Reading Side-Chain Swaps in a Nanobody Against a DUF2795 Protein

How does a binder cover a surface that is oily in one place and charged in the next? The site on this DUF2795 domain-containing protein from Micrococcales is mostly helical, and it mixes isoleucine, alanine, glycine and cysteine with aspartate and arginine. Burying nonpolar groups is generally favorable, while taking water away from a charge has a cost that a suitable partner must repay.

Target sequence: MSTVHGAGGADPEATLAADLAGLRVALAEHPFPTRQDDLIAACIGRGVPARLCCRLSRLTRTREYASMAEVCADIVRVEEEAHALDG

Starting nanobody (VHH): QVQLQESGGGLVQAGGSLRLSCTYSGQISSIRILGWFRQAPGKERETVATIWVSSGSTQYADAVKGRFTISRDNAKDTVYLEMNSLKPEDTAVYYCASFNIDSRGDASINWGQGTQVTVSS

This is the structural model for those sequences.
């Protein structure tokens, strides 16, 4: 059963922060350097909420990430760009 | 929703070969990634191989590189795992999974029921 998304007072910035925290936990022992495909596969295998995999799926496939901080920064950049384009 | 059904598992001698199949159905236009995962008794589930539906780009776990090949037949709505040079450590239940994004942008993950692969020495 899917939950009601966007109902109530969910803040997009708070939701992003929670998703990043969840990703940090899920990928705490993930080896670096890494790429999008490895990140998504690891997250699917660990059974994380699909929303977190969705955050990763929006990253550039060819970029190599040296750390989780770089991954999180890029997720933030993609979210900011999506908001700018949608108005 | 996407439904997934694995087949092709069995008992095979070390050094042998086996091909697993996974037929997918339902909202198949939503599928972005198809993958094979495995779980041995007492171990965590691990990634084996994935394929991006749109580009055909593939990824493999280090333990299977050069031995396993993931491929997709669009006409049959089937993803395959060709396993060569099998080792006893490849013994596991193998699962097919899909990562989906529907037309509303909602993400989901669907799993098959699994197929047993046993590699005897």
């Amino acid at each position: 059963m899917s939950t009601v998304h966007g109902a109530g007072g969910a803040d997009p910035e708070a939701t992003l922060a929670a998703d990043l925290a969840g990703l940090r936990v899920a990928l705490a022992e993930h080896p670096f350097p890494t790429r999008q495909d490895d990140l998504i596969a690891a997250c699917i295998g660990r059974g994380v909420p699909a929303r977190l995999c969705c955050r990763l799926s929006r990253l550039t496939r060819t970029r190599e990430y040296a750390s989780m901080a770089e991954v999180c920064a890029d997720i933030v950049r993609v979210e900011e760009e999506a908001h700018a384009l949608d108005g | 929703q996407v439904q997934l059904q694995e087949s092709g598992g069995g008992l095979v001698q070390a050094g042998g070969s086996l091909r697993l199949s996974c037929t997918y159905s339902g909202q198949i236009s939503s599928i972005r990634i198809l993958g094979w995962f495995r779980q041995a008794p007492g171990k965590e589930r691990e990634t084996v191989a994935t394929i991006w539906v749109s580009s055909g780009s593939t990824q493999y776990a280090d333990a299977v590189k050069g031995r396993f090949t993931i491929s997709r037949d669009n006409a049959k709505d089937t993803v395959y795992l060709e396993m060569n040079s099998l080792k006893p450590e490849d013994t596991a239940v193998y699962y097919c999974a899909s990562f989906n994004i529907d037309s509303r942008g909602d993400a989901s993950i669907n799993w098959g029921q699994g197929t047993q692969v046993t590699v005897s020495s």

All structures and binding outcomes here are computed predictions, with no measurement behind them. Residues are numbered sequentially along each chain, not by an antibody scheme. Each mutant is built on and compared with the baseline, the best design so far.

In the starting model, the nanobody uses its three binding loops (CDR1, CDR2 and CDR3) and its framework. Binder I33 meets target I40, binder W52 lies against target Q36, D37, I40 and R61, and framework residues F37, T47 and W111 together cover target A41, I44 and G45.

1. Binder A107, in CDR3, rests against target A50 and C54. How should we rate A107I as a change to binding? Prediction: very harmful, most likely. The model finds no reliable placement for this mutant, so its contacts cannot be read. Isoleucine adds a branched chain where a single methyl met the helix, which may hold the surfaces apart. Alanine stays.

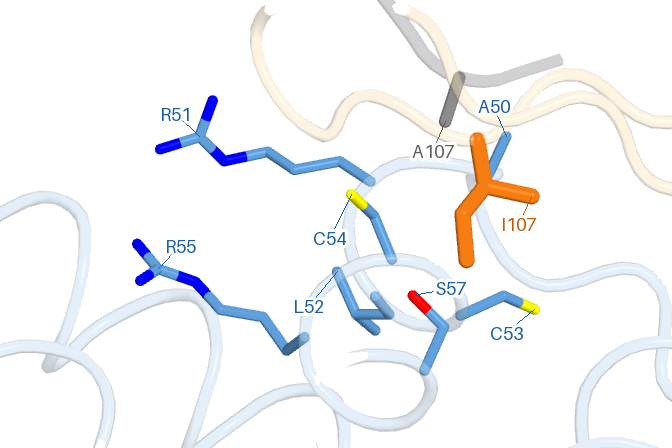
A107I laid onto the baseline pose, with the old side chain gray, the new one orange and target residues, including A50 and C54, blue. Each close-up shows one of several predicted models, with close polar atoms joined by dashes; the text counts only contacts that most of the models share.

2. Binder I109, also in CDR3, touches target I44 and A50. If we introduce I109H, should we expect the binder to improve? Prediction: no, expect a steep decline. No trustworthy bound arrangement emerges. A flat, polar imidazole is plausibly a poor substitute for isoleucine between hydrocarbon side chains, and the swap is dropped.

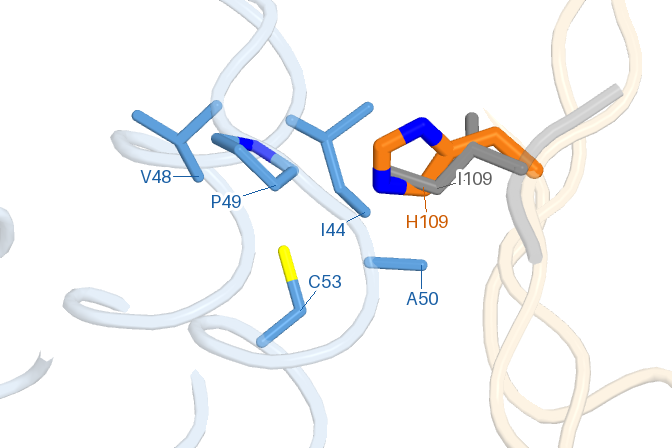
I109H with target I44, V48, A50 and C53.

3. Binder T50, in CDR2, sits against target A41. Does T50Q strengthen the binder's hold on the target? Prediction: no, binding gets much weaker. The docking becomes uncertain. Glutamine is polar like threonine but reaches farther, and there may be no room for it so near the helix. The baseline keeps threonine.

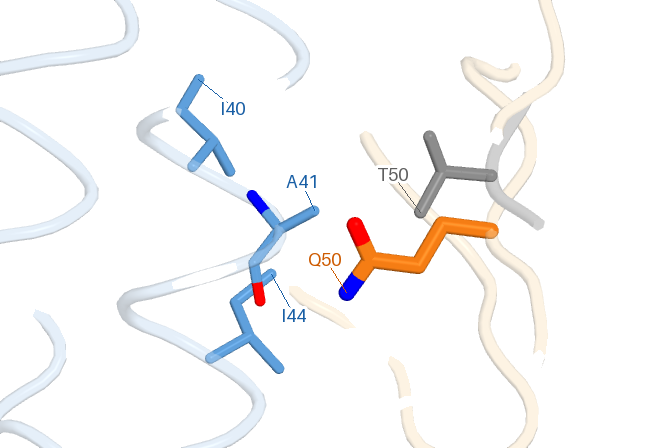
T50Q beside target I40, A41 and I44.

4. Say we engineer A107Y, putting an aromatic ring where the binder's alanine meets target A50 and C54. Gain, loss, or no real change? Prediction: a large loss. As with isoleucine, the model cannot settle on a complex. Two differently shaped replacements point toward size as the problem, and A107 remains.

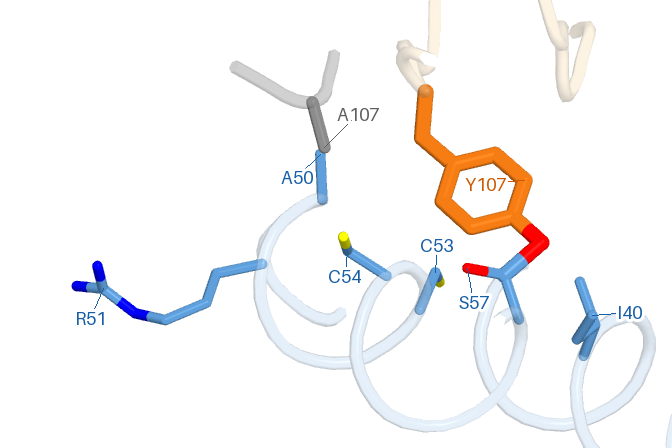
A107Y among target A50, R51, C53 and C54.

5. Binder Q59, in CDR2, leans on target D37. Would the shorter Q59N mutant be a stronger or a weaker candidate? Prediction: neither; it seems equivalent. Asparagine gives up that contact and forms a hydrogen bond to target D38. One interaction apparently offsets the other, and the baseline retains glutamine.

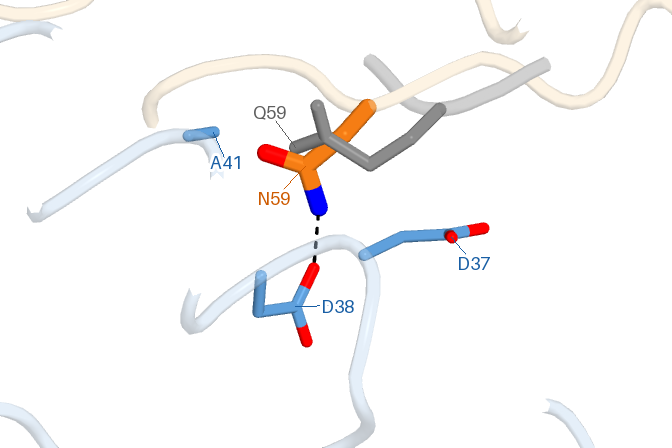
Q59N near target D37, D38 and A41.

6. I109W puts tryptophan where the binder's isoleucine contacts target I44 and A50. Does this mutant represent an improvement in binding? Prediction: no, a severe regression. There is no dependable pose to inspect. Tryptophan is much more hydrophobic than histidine yet also fares badly, suggesting that this spot needs an aliphatic shape that rigid rings cannot supply. I109 is kept.

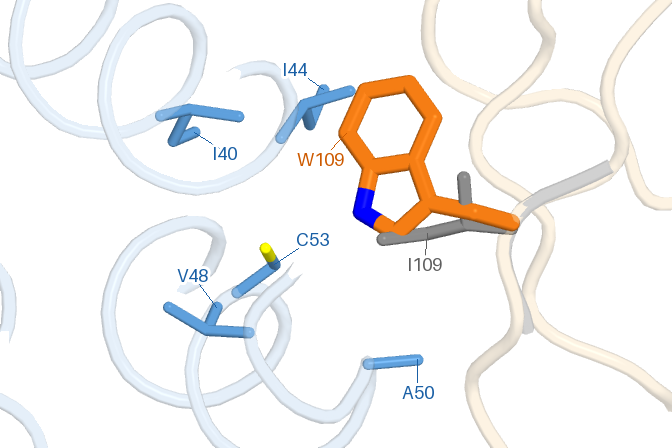
I109W laid onto the baseline pose, near target I44, V48 and A50.

7. Binder F99, in CDR3, lies across target C53, C54 and S57. How should we rate F99Y, which adds only a hydroxyl? Prediction: very harmful, most likely. The model no longer places the binder with confidence. The hydroxyl may crowd the interface or become buried without a partner. The swap is discarded.

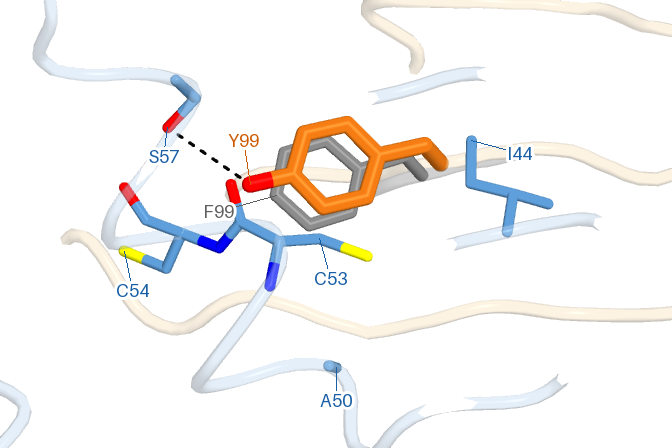
F99Y with target C53, C54 and S57.

8. Binder S54, in CDR2, has no consistent contact with the target. If we introduce S54D, should we expect the binder to improve? Prediction: yes, improvement expected. The aspartate finds no lasting partner either, so direct contacts do not explain the gain. Longer-range attraction to target R61, which touches binder W52 in the same loop, is one possibility. S54D joins the baseline.

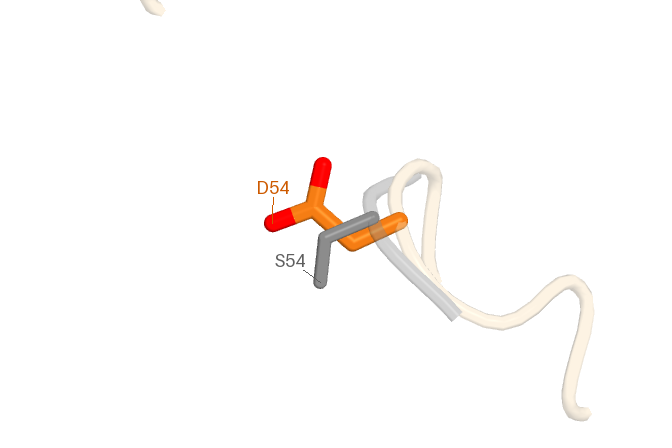
S54D, with no target residue close enough to be drawn.

9. F99L replaces the binder's ring over target C53, C54 and S57 with a branched aliphatic chain. Does it strengthen the binder's hold? Prediction: yes, it strengthens binding. Leucine itself touches only target C53, and binder W52 stops packing against target D37. However, binder I101 now reaches target C54, and framework R45 makes a hydrogen bond to the backbone of target G45. The smaller side chain probably lets other parts of the binder settle closer, which is why a swap should be read across the whole interface. F99L is carried forward.

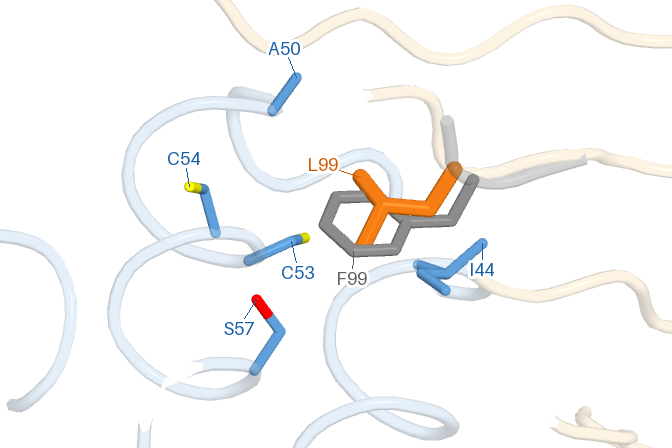
F99L facing target I44, C53, C54 and S57.

10. Binder I31, in CDR1, makes no persistent target contact. Say we engineer I31D: gain, loss, or no real change? Prediction: a large loss. The complex becomes uncertain, and no direct contact of I31 accounts for that. Perhaps the isoleucine supports the shape of the binding loops in a way a charged residue cannot. It stays in place.

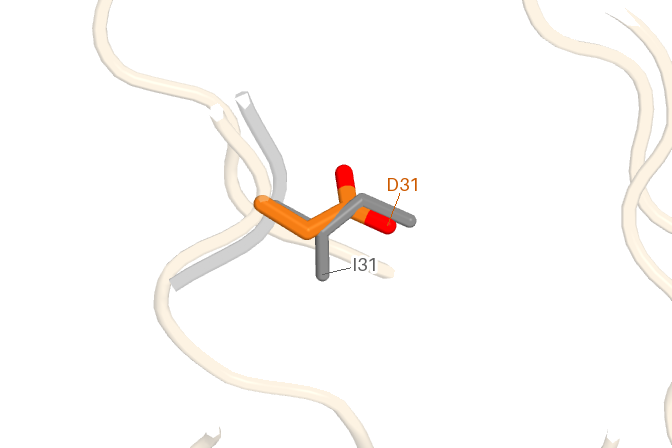
I31D laid onto the baseline pose, with no target residue near enough to show.

11. Binder L99 contacts target C53. Would the L99M mutant be a stronger or a weaker candidate? Prediction: weaker, it seems. Methionine keeps target C53 and adds target I44, but binder I101 loses target C54. The longer, more flexible chain may disturb the fit that compact leucine allows, so the baseline keeps L99.

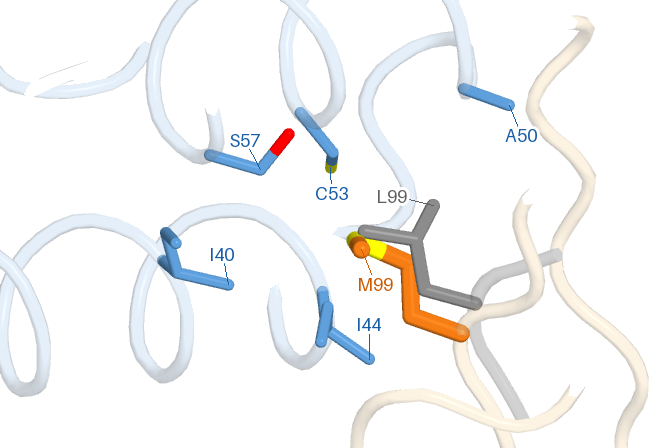
L99M with target I40, I44 and C53.

12. Binder T58, in CDR2, only grazes target D37. Does the positively charged T58K mutant represent an improvement? Prediction: no; binding is neither better nor worse. Lysine likewise just brushes that aspartate and forms no salt bridge. Opposite charges seem to offer little unless the geometry brings them together. The swap is not kept.

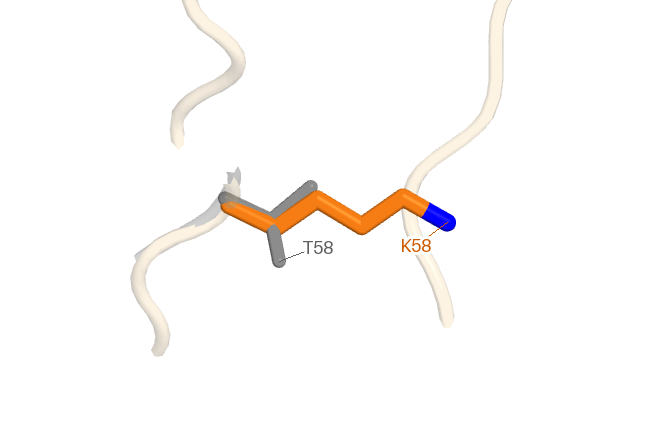
T58K, with no target residue within drawing distance.

13. Binder S55, in CDR2, forms a hydrogen bond with target R61. How should we rate S55D? Prediction: beneficial, most likely. The hydrogen bond becomes a salt bridge. A carboxylate can accept hydrogen bonds from arginine while also complementing its positive charge, which probably explains the gain. S55D enters the baseline alongside S54D and F99L.

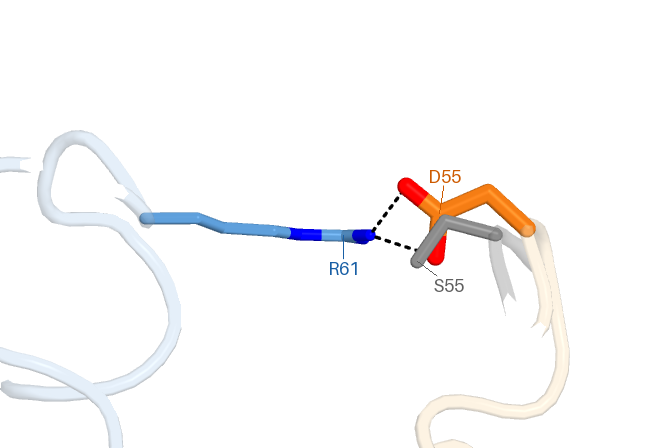
S55D next to target R61.

14. In this baseline, binder D54 also forms a salt bridge with target R61. If we restore serine with D54S, should we expect the binder to improve? Prediction: no, expect a decline. Serine still makes a hydrogen bond to the arginine, but the charge pairing is gone. The reversal suggests that D54 contributes even with D55 beside it, and both aspartates stay.

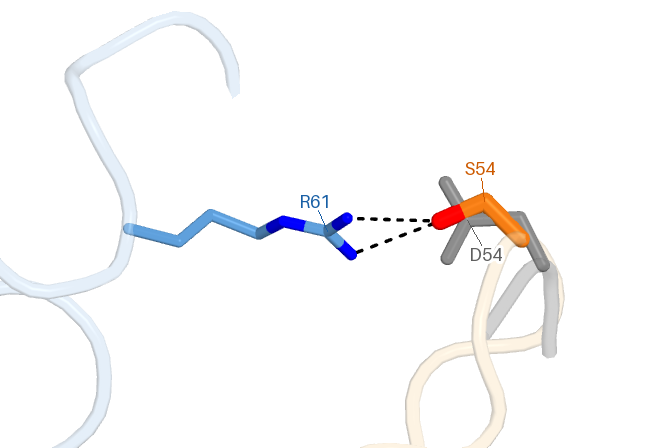
D54S next to target R61.

15. With both aspartates in the loop, binder T58 still only skims target D37. Does T58K strengthen the binder's hold in this setting? Prediction: no, binding stays roughly where it was. Lysine's contact with that target residue is again marginal, so the added charge in the loop does not appear to change its role. Threonine remains.

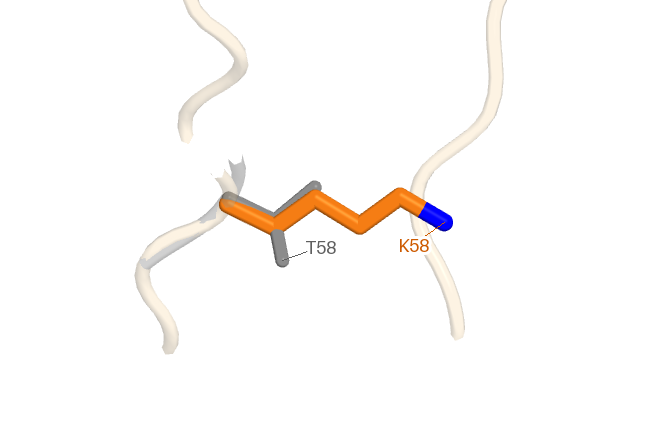
T58K in close-up, with no target residue near enough to appear.

16. The binder's own S57, in CDR2, makes faint contact with target R61. Say we engineer S57W: gain, loss, or no real change? Prediction: no real change. Tryptophan lies against target R61 and T62 and forms a hydrogen bond to target D37, while binder W52 picks up target Q36. The added contacts do not explain the flat outcome, though the cost of immobilizing a large ring and displacing water from charged groups may cancel them. The baseline keeps serine.

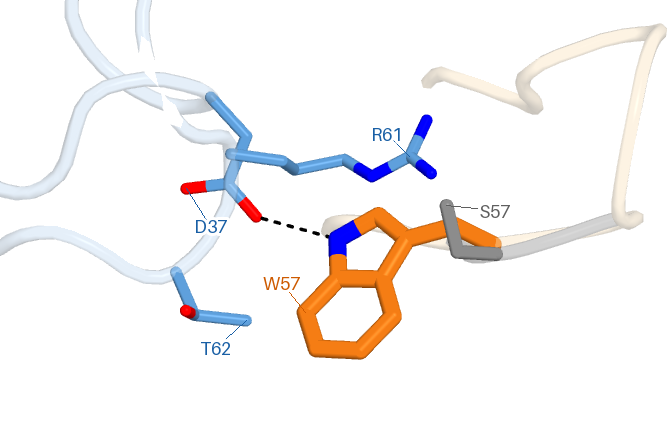
Binder swap S57W with target D37, R61 and T62.

17. Binder A107 still sits against target A50 and C54. Would A107T, a modest enlargement, make a stronger or a weaker candidate? Prediction: much weaker, it seems. Threonine touches the same target residues, but binder I101 comes away from target C54. Taken with isoleucine and tyrosine, this suggests a gap with room for little more than a methyl group. Alanine is retained.

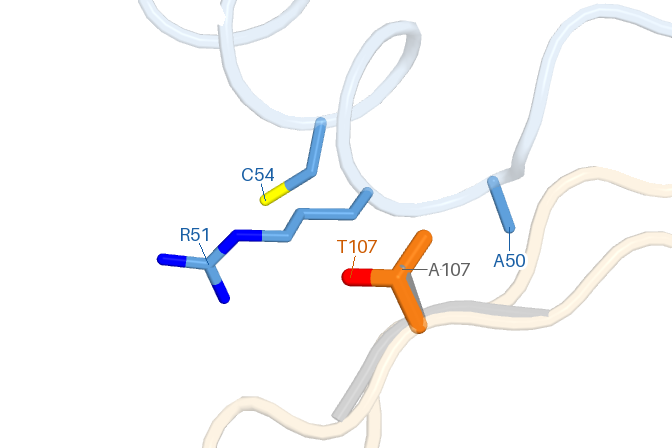
A107T against target A50, R51 and C54.

18. T58N puts a neutral amide where the binder's threonine brushes target D37. Does this mutant represent an improvement? Prediction: no; binding is neither better nor worse. Asparagine has only glancing contact with target R35 and D37, and binder Q59 loses the hydrogen bond it makes to target D38 in the current baseline. Position 58 looks peripheral and tolerant, and it is left unchanged.

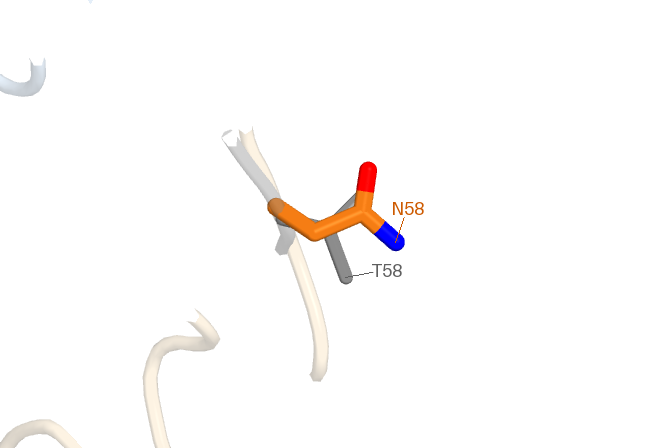
T58N, with no target residue close enough to show.

19. Binder T50 now touches target A41 only lightly. How should we rate the larger, nonpolar T50L swap? Prediction: very harmful, most likely. Leucine merely grazes target I40, and binder W52 loses its contact with target S57. Since polar glutamine and nonpolar leucine both fare badly, threonine's short, branched shape may be what matters, perhaps by leaving W52 room to sit properly. T50 stays.

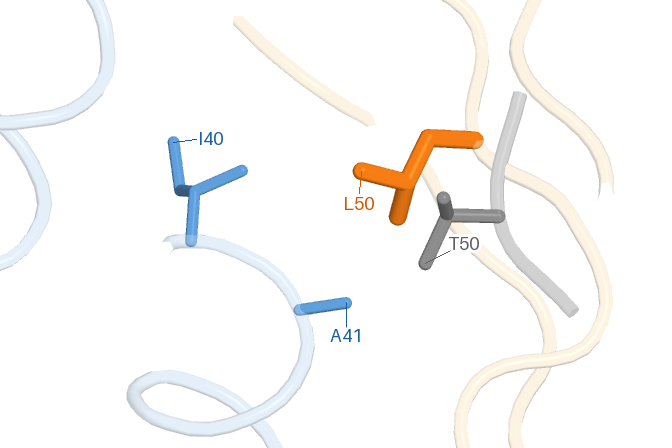
T50L beside target I40 and A41.

The best design overall carries S54D/S55D/F99L. It is predicted to bind far better than the starting nanobody, and its interface is modelled with confidence.

Final sequence: QVQLQESGGGLVQAGGSLRLSCTYSGQISSIRILGWFRQAPGKERETVATIWVDDGSTQYADAVKGRFTISRDNAKDTVYLEMNSLKPEDTAVYYCASLNIDSRGDASINWGQGTQVTVSS

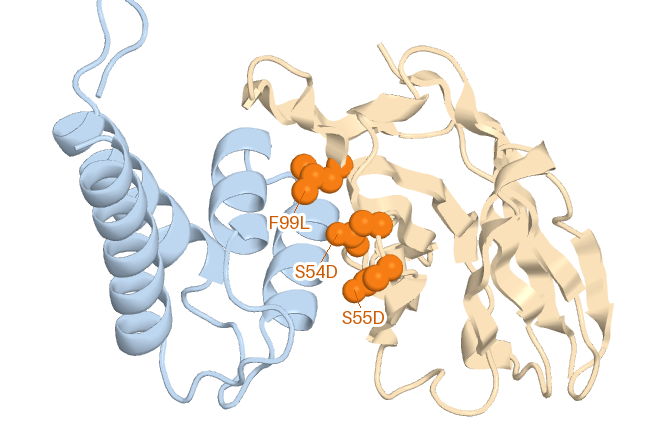
The whole final complex, with the target pale blue, the binder pale orange and the side chains of S54D/S55D/F99L as orange spheres.

So what does this target want from a binder? The predictions favor a closely fitted nonpolar face over its helices. Binder I33 and W52 cover target I40, while binder F37, I109 and W111 gather around target I44. Framework T47 and R45 add hydrogen bonds to the target backbone at A41 and G45. Of these binder residues only I109 is tested by swaps, so the roles of the others rest on modelled contacts alone.

Along target A50, C53 and C54, the predictions favor compact aliphatic side chains in CDR3: leucine at 99, alanine at 107 and isoleucine at 109, with I101 able to reach target C54. At target R61, they favor negative charge, supplied by aspartates at both binder positions 54 and 55. Binder positions 57, 58 and 59 accept the swaps tried without a predicted benefit.

The predictions argue against larger side chains at binder positions 50 and 107, rings at 99 and 109, methionine in place of L99, and aspartate at 31, even though that position has no steady hold on the target. Overall, they favor a snug fit and well-placed charge over simply adding contacts.